# Reading the surface of an MJ1316 domain with a minibinder

An aspartate sits on one strand of the MJ1316 RNA cyclic group end recognition domain-containing protein from Aciduliprofundum, with a glutamate beside it and a patch of phenylalanine and methionine nearby. A 92-residue minibinder began with aromatic rings and arginines gathered around this aspartate. All structures and binding outcomes here came from computation rather than experiment.

The target sequence, possibly one domain of the full protein: MVRKILNEYKWRQDRDFNLIEVHYIDRLSPRGYAILKGEDIEDMGDRFIFTKNGMIPYHRVIRILYDGKIIYEKTRGYHNKYSKKP

The starting binder: PSAAERRRARREFEEIAAQLYRSGFEPDYGAPLSPEEREILLRMFRLLVASGDPPFLRQILTNPEYSPAQKEELAIYYVIFAIRKAYRRMAQ

Here is the predicted structure of the unmutated complex.
């Protein structure tokens, strides 16, 4: 789950959280999603990611990248055949 | 609201946060709140809205997808975050 993945990368000493990117649904963006960098995450609650400019529910997250590599991608629509683990 | 009114609202928010810090209030996400605590936090949310910072808080209040109860829940979650941020500054 998104919260678990982000917390693991935040606390692991062999990871640099600044290399995290979170892609989340944003209908105002031309591409339909916005990018949140790990350095801009101020707190992570049980239901929301908090930044200086927003509170983003975990269910709006569609991808997480670490150092440019996808480590999480939301499955579409009808079943979860190909979920990736952190 | 004028710049002075926005600054006054921010200052009042910080004063209440400091009172909570000294009283030992624990700003935990999703924790149950007494009716008195809930009233204080909702007042603090209104101060943040009045301060204009961050500006997106007004959009929580106007979003037609949320019921009044859901708007209050979102407001409480954000205020808990704001109190936790203030606590980190005070603990330094």
């Amino acid at each position: 789950m998104v919260r678990k993945i982000l917390n693991e990368y935040k606390w692991r000493q062999d990871r640099d959280f600044n290399l995290i990117e979170v892609h989340y649904i944003d209908r105002l963006s031309p591409r339909g999603y916005a990018i949140l960098k790990g350095e801009d995450i101020e707190d992570m609650g049980d239901r929301f990611i908090f930044t200086k400019n927003g509170m983003i529910p975990y269910h709006r997250v569609i991808r997480i990248l670490y150092d440019g590599k996808i480590i999480y991608e939301k499955t579409r629509g009808y079943h979860n055949k190909y979920s990736k683990k952190p | 609201p004028s710049a002075a009114e926005r600054r006054r609202a921010r200052r009042e928010f910080e004063e209440i946060a400091a009172q909570l810090y000294r009283s030992g209030f624990e700003p935990d996400y999703g924790a149950p709140l007494s009716p008195e605590e809930r009233e204080i936090l909702l007042r603090m949310f209104r101060l943040l809205v009045a301060s204009g910072d961050p500006p997106f808080l007004r959009q929580i209040l106007t979003n037609p997808e949320y019921s009044p109860a859901q708007k209050e829940e979102l407001a409480i979650y954000y205020v808990i975050f704001a109190i936790r941020k203030a606590y980190r500054r005070m603990a330094q």

The binder's fourth helix lay across the target's strands, placing L74, Y77, Y78 and F81 against a surface that included the target's F48, F50 and M55. Further along, the binder's R84 and R88 paired with the aspartate, D43, and its K85 with the glutamate, E42. Each variant was built on the baseline, the best design up to that point, and compared with it.

## Around the target's D43

The predicted change in binding for Y29->H/L74->V was a large decrease. From a binder loop, Y29 had hydrogen-bonded to the target's D43 and rested against D43, G45 and F50, while L74 had touched the target's F48. The variant had no reliable docked position. Both replacements were smaller and may have left gaps, but their effects could not be separated.

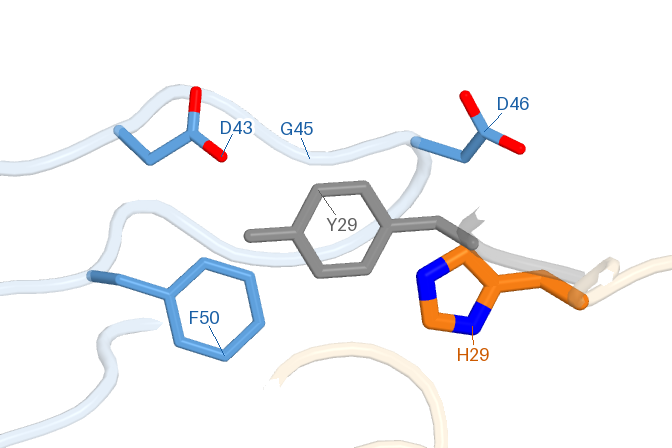
Y29->H near the target's D43, G45, D46 and F50, with the old side chain gray, the new one orange and target residues blue. Only one of the repeated predictions is pictured each time, with dashes for its possible hydrogen bonds; the text goes by what most predictions agree on, which may be fewer bonds.

When E73->A/R84->I was modeled, the complex was strongly destabilized, and its arrangement became uncertain. The binder's E73 had only grazed the target's R47, whereas R84 had formed a salt bridge with D43. Isoleucine cannot replace that charge pairing, which makes R84 a plausible suspect, although neither substitution was tried alone.

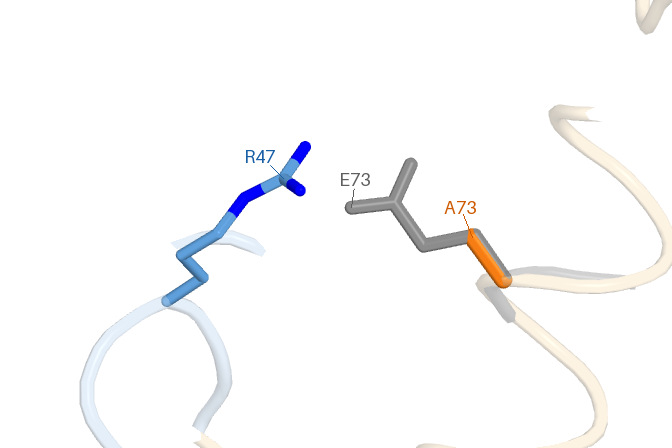
E73->A beside the target's R47, with the variant laid onto the earlier pose.

## The target's K52 and N53 loop

P54->F in a binder loop disfavored predicted binding. The proline had just brushed the target's K52, and the variant did not settle into a clear pose. So light a contact explains little. Proline restricts the backbone, so its job may have been to shape the loop.

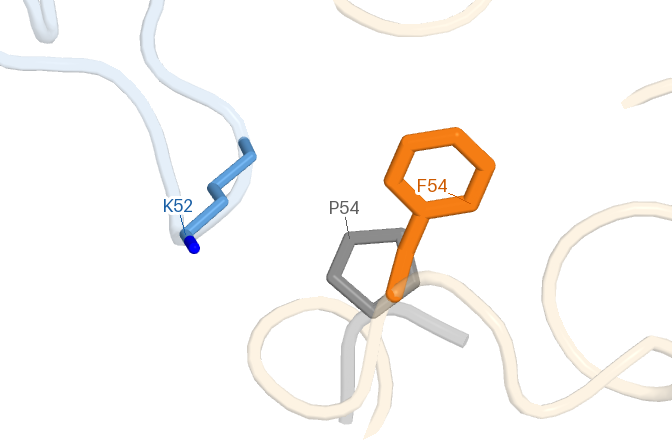
P54->F beside the target's K52.

F56->Y, on the binder's third helix, impaired modeled binding. The phenylalanine had lain against the target's N53, G54 and M55, and with tyrosine the docking became unreliable. The only addition was a hydroxyl, which may have lacked room or a hydrogen-bonding partner there.

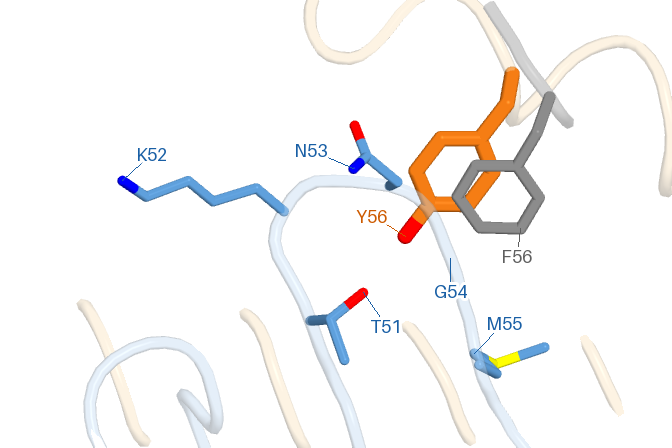
F56->Y among the target's T51, K52, N53, G54 and M55.

## The surface around the target's F50

Y29->E was predicted to be a severe impairment, and no convincing complex emerged. The substitution removed the ring that had covered the target's G45 and F50. It also put a negative charge where tyrosine had bonded to D43, probably inviting repulsion.

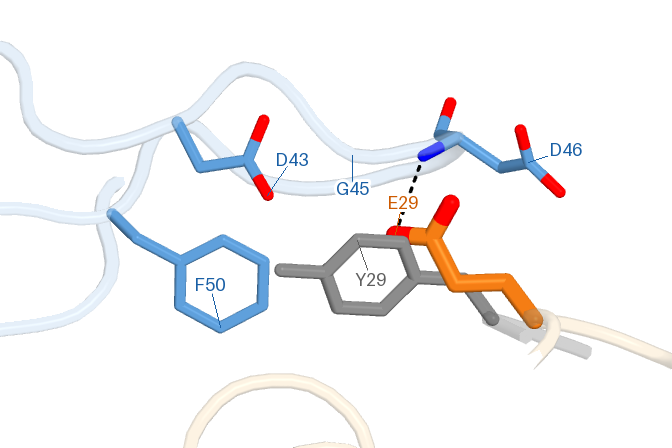
Y29->E near the target's D43, G45, D46 and F50.

The computed binding call for Y29->M was a large loss, again without a dependable pose. Methionine is uncharged and hydrophobic, so repulsion could not account for this one. A flexible chain was apparently a poor stand-in for tyrosine against the target's D43, G45 and F50.

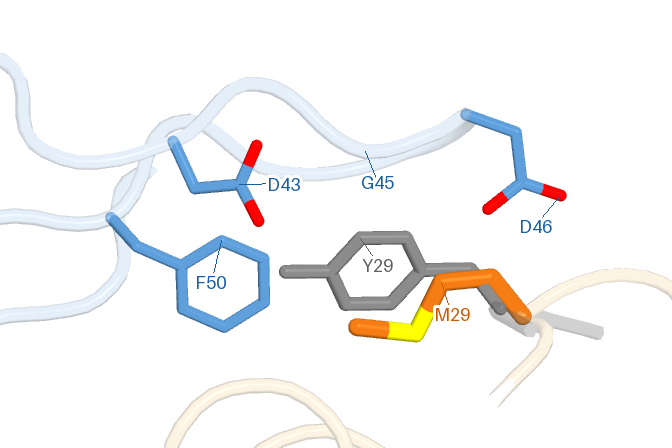
Y29->M near the target's D43, G45, D46 and F50, with the variant laid onto the earlier pose.

For Y78->F, predicted binding fell sharply. The binder's Y78 had nestled against the target's F50 and M55, yet removing just its hydroxyl left the binder's placement in doubt. No hydrogen bond to the target had been seen for that group, so the contacts did not explain the drop.

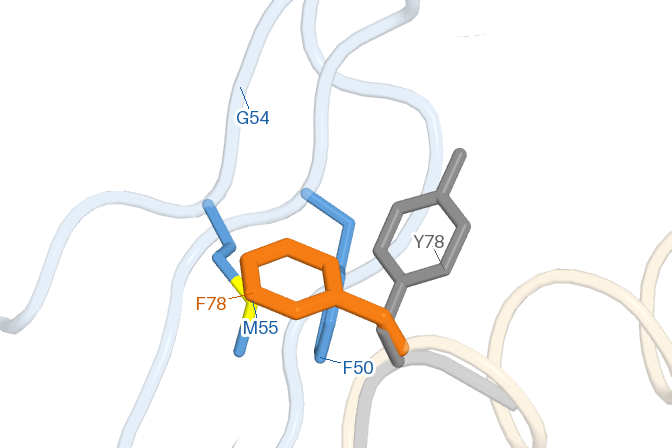
Y78->F near the target's F50, G54 and M55, with the variant laid onto the earlier pose.

## Over the target's F48

When Y77->A was modeled, the complex was stabilized. Tyrosine had hydrogen-bonded to the target's D46 and leaned on D46, R47 and F48. Alanine kept only the F48 contact, while the binder's Y29 gained one with D46. Removing the bulky ring may have let the surfaces settle together, outweighing the lost bond. This variant became the baseline.

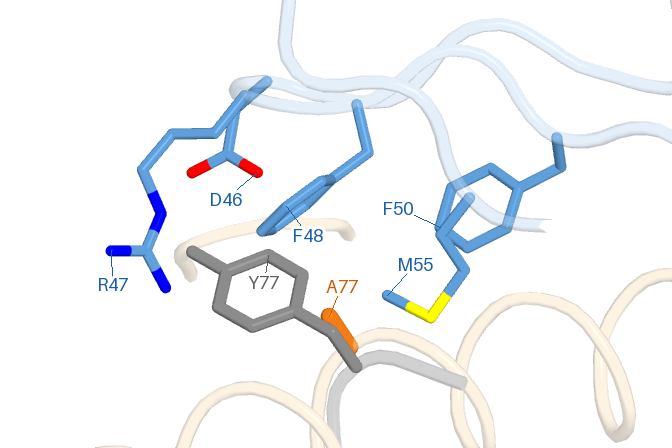
Y77->A near the target's D46, R47, F48, F50 and M55.

L74->F had an essentially neutral influence on predicted binding. Phenylalanine met the target's F48 just as leucine had and found no new partner. The position seemed to have room for a ring without rewarding it, so the baseline kept leucine.

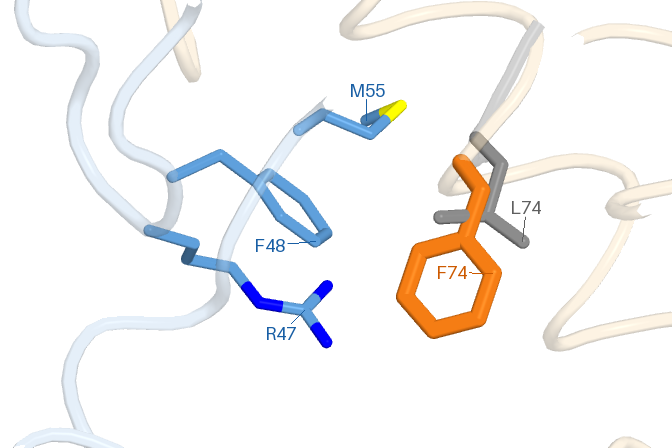
L74->F near the target's R47, F48 and M55.

## The target's acidic stretch, E42 to D46

Y29->W/R88->Y weakened modeled binding. Tryptophan retained the tyrosine's packing, added the target's M44, and exchanged the hydrogen bond to D43 for one to the M44 backbone. At binder position 88, the salt bridge to D43 vanished and tyrosine found no lasting contact. Either substitution could have been responsible, and the extra packing did not make up for the cost.

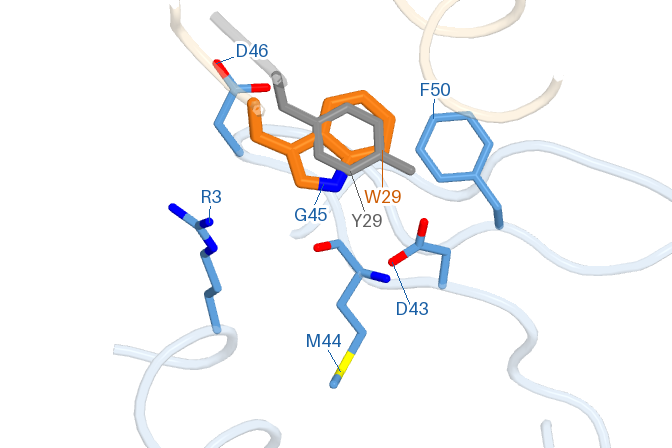
Y29->W near the target's R3, D43, M44, G45, D46 and F50.

Y29->F came out as a probable wash for predicted binding. Phenylalanine gave up the hydrogen bond to the target's D43 but still covered D43, G45, D46 and F50, and it also reached M44. This suggested that the ring mattered more than the hydroxyl. The baseline kept tyrosine.

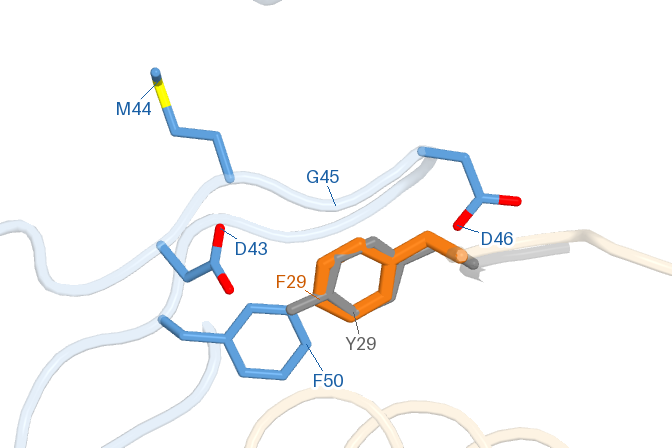
Y29->F near the target's D43, M44, G45, D46 and F50.

The computed verdict on Y29->Q was a large loss of binding. Glutamine can donate a hydrogen bond, but it held none of the tyrosine's contacts and made no stable ones of its own. Together with glutamate, methionine and phenylalanine, it pointed to a need for a flat aromatic face here.

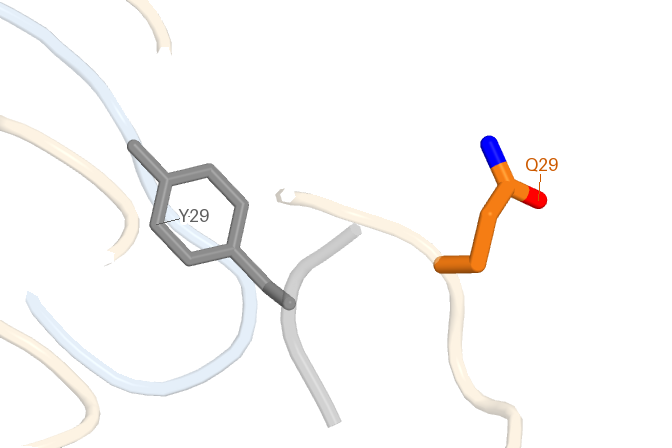
Y29->Q, with the old binder laid onto the new pose and no target residue close enough to draw.

For R88->F, the predicted change in binding was negligible. The salt bridge to the target's D43 disappeared, and phenylalanine did not engage the target. That bridge looked dispensable, perhaps because the binder's R84 could pair with the same aspartate. It also hinted, without proving, that tryptophan had been the costly half of Y29->W/R88->Y. The baseline was unchanged.

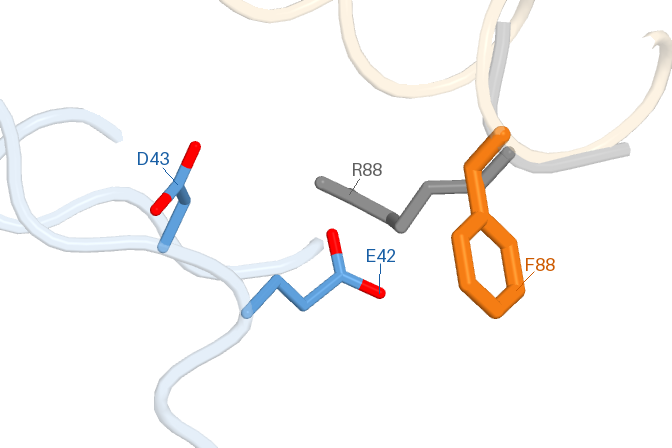
R88->F near the target's E42 and D43.

When G30->L was modeled, the complex was destabilized. The binder's glycine had scarcely reached the target's D46, whereas leucine pressed against it. A greasy side chain is a poor partner for a carboxylate, and losing glycine may also have strained the loop carrying Y29.

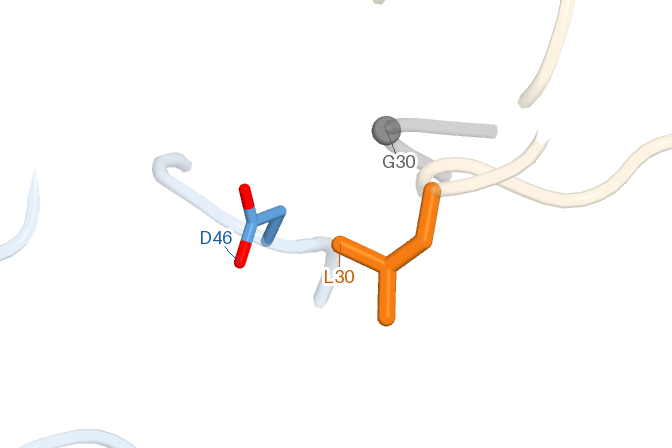
G30->L beside the target's D46.

## The binder's second helix

L41->V/L47->Y favored predicted binding. Neither binder position had a persistent target contact before or after, so direct interactions did not explain the gain. The pair may have adjusted the packing of the binder's own helices, and neither substitution can be credited alone. Both joined Y77->A in the baseline.

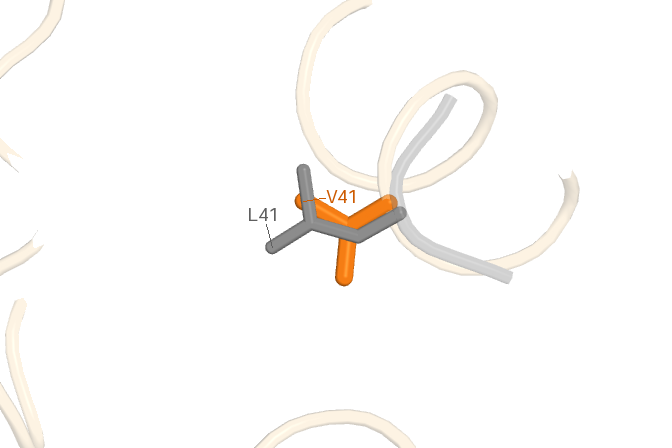
L41->V, with no target residue close enough to draw.

## Along the binder's fourth helix

E73->Y/Y78->M severely impaired modeled binding and left no trustworthy pose. In this baseline, the binder's E73 had a salt bridge with the target's R47, and Y78 still lay against F50 and M55. The variant removed both the charge and that ring. The earlier sensitivity of Y78 made it a likely contributor, though the lost bridge may have mattered too.

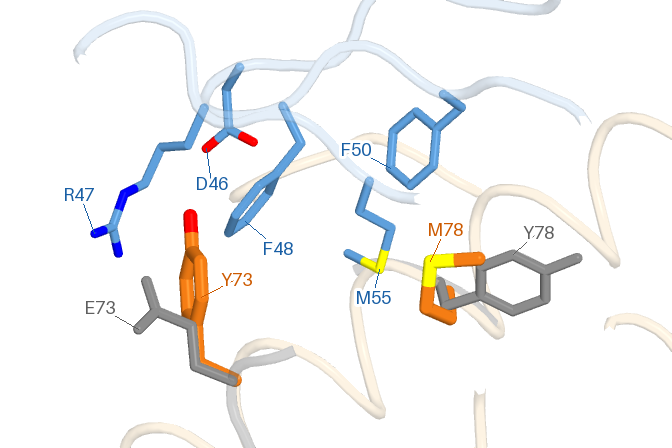
E73->Y/Y78->M near the target's D46, R47, F48, F50 and M55, with the variant laid onto the earlier pose.

K85->E was predicted to be a major impairment. The binder's lysine had formed a salt bridge with the target's E42, and with glutamate the binder had no well-defined position on the target. Reversing the charge probably turned attraction into repulsion beside the acidic E42 and D43.

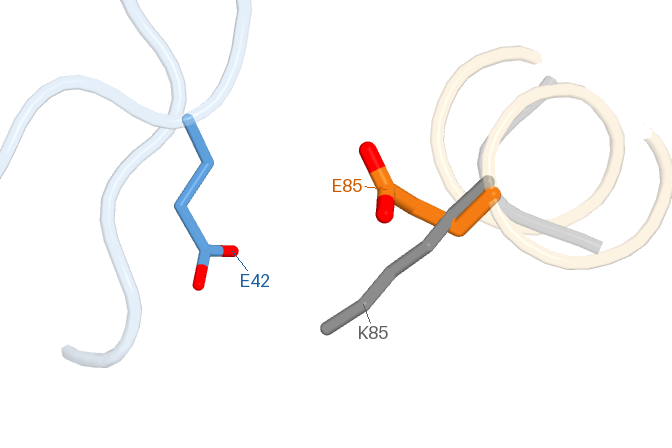
K85->E beside the target's E42, with the variant laid onto the earlier pose.

The computed binding call for L74->R was a gain. Leucine had touched only the target's F48, while arginine reached both F48 and M55, and the binder's E73 picked up a contact with F48. Arginine's long chain and flat tip can lie along nonpolar surfaces. With no salt bridge to the target in evidence, reach seemed the likelier advantage over leucine and phenylalanine. The substitution was kept.

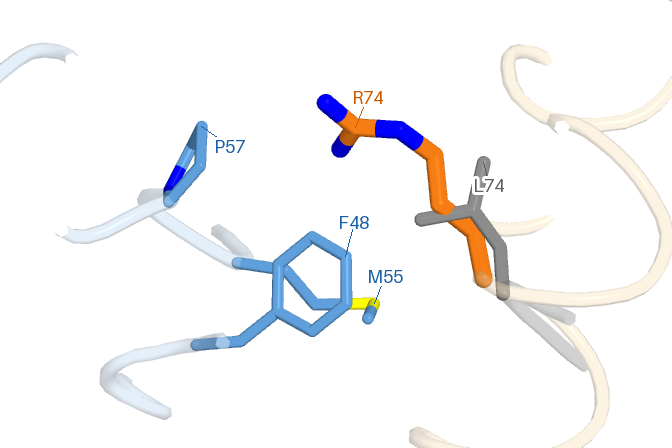
L74->R near the target's F48, M55 and P57.

## The assembled interface

The best design carried L41->V/L47->Y/L74->R/Y77->A. Its predicted binding was far better than that of the starting binder, and its interface was modeled with confidence. The model also showed a salt bridge from the binder's E65 to the target's R27, while R88 no longer featured among the contacts.

The final binder: PSAAERRRARREFEEIAAQLYRSGFEPDYGAPLSPEEREIVLRMFRYLVASGDPPFLRQILTNPEYSPAQKEERAIAYVIFAIRKAYRRMAQ

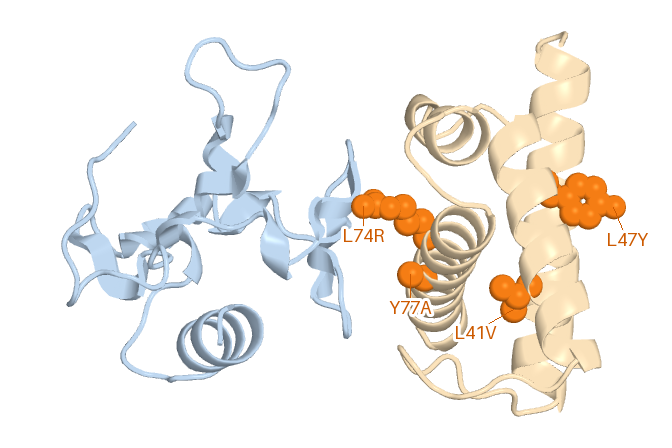
The final complex, with the target pale blue, the binder pale orange and the side chains that differ from the start as orange spheres.

## What this target wants

The predictions favor aromatic side chains over the target's strands. Binder position 29 did best with tyrosine or phenylalanine across D43, G45, D46 and F50. The binder's Y78 on F50 and M55, and its F56 on N53, G54 and M55, were more particular, as neither tolerated a difference of one hydroxyl. Its F81 also covered the target's E42, D43 and F50, but was never varied.

Over the target's F48, the models prefer a small alanine at binder position 77 and a long arginine at 74 that extends to M55. Around the edges they favor complementary charges: the binder's K85 opposite E42 and, on less direct evidence, R84 opposite D43 and E73 opposite R47. The binder's R88 appeared optional. Away from the interface, its V41 and Y47 were favored as a pair.

The predictions argue against acidic side chains facing the target's E42 or D43, flexible chains at binder position 29, and bulky hydrophobic replacements for the binder's loop residues G30 and P54.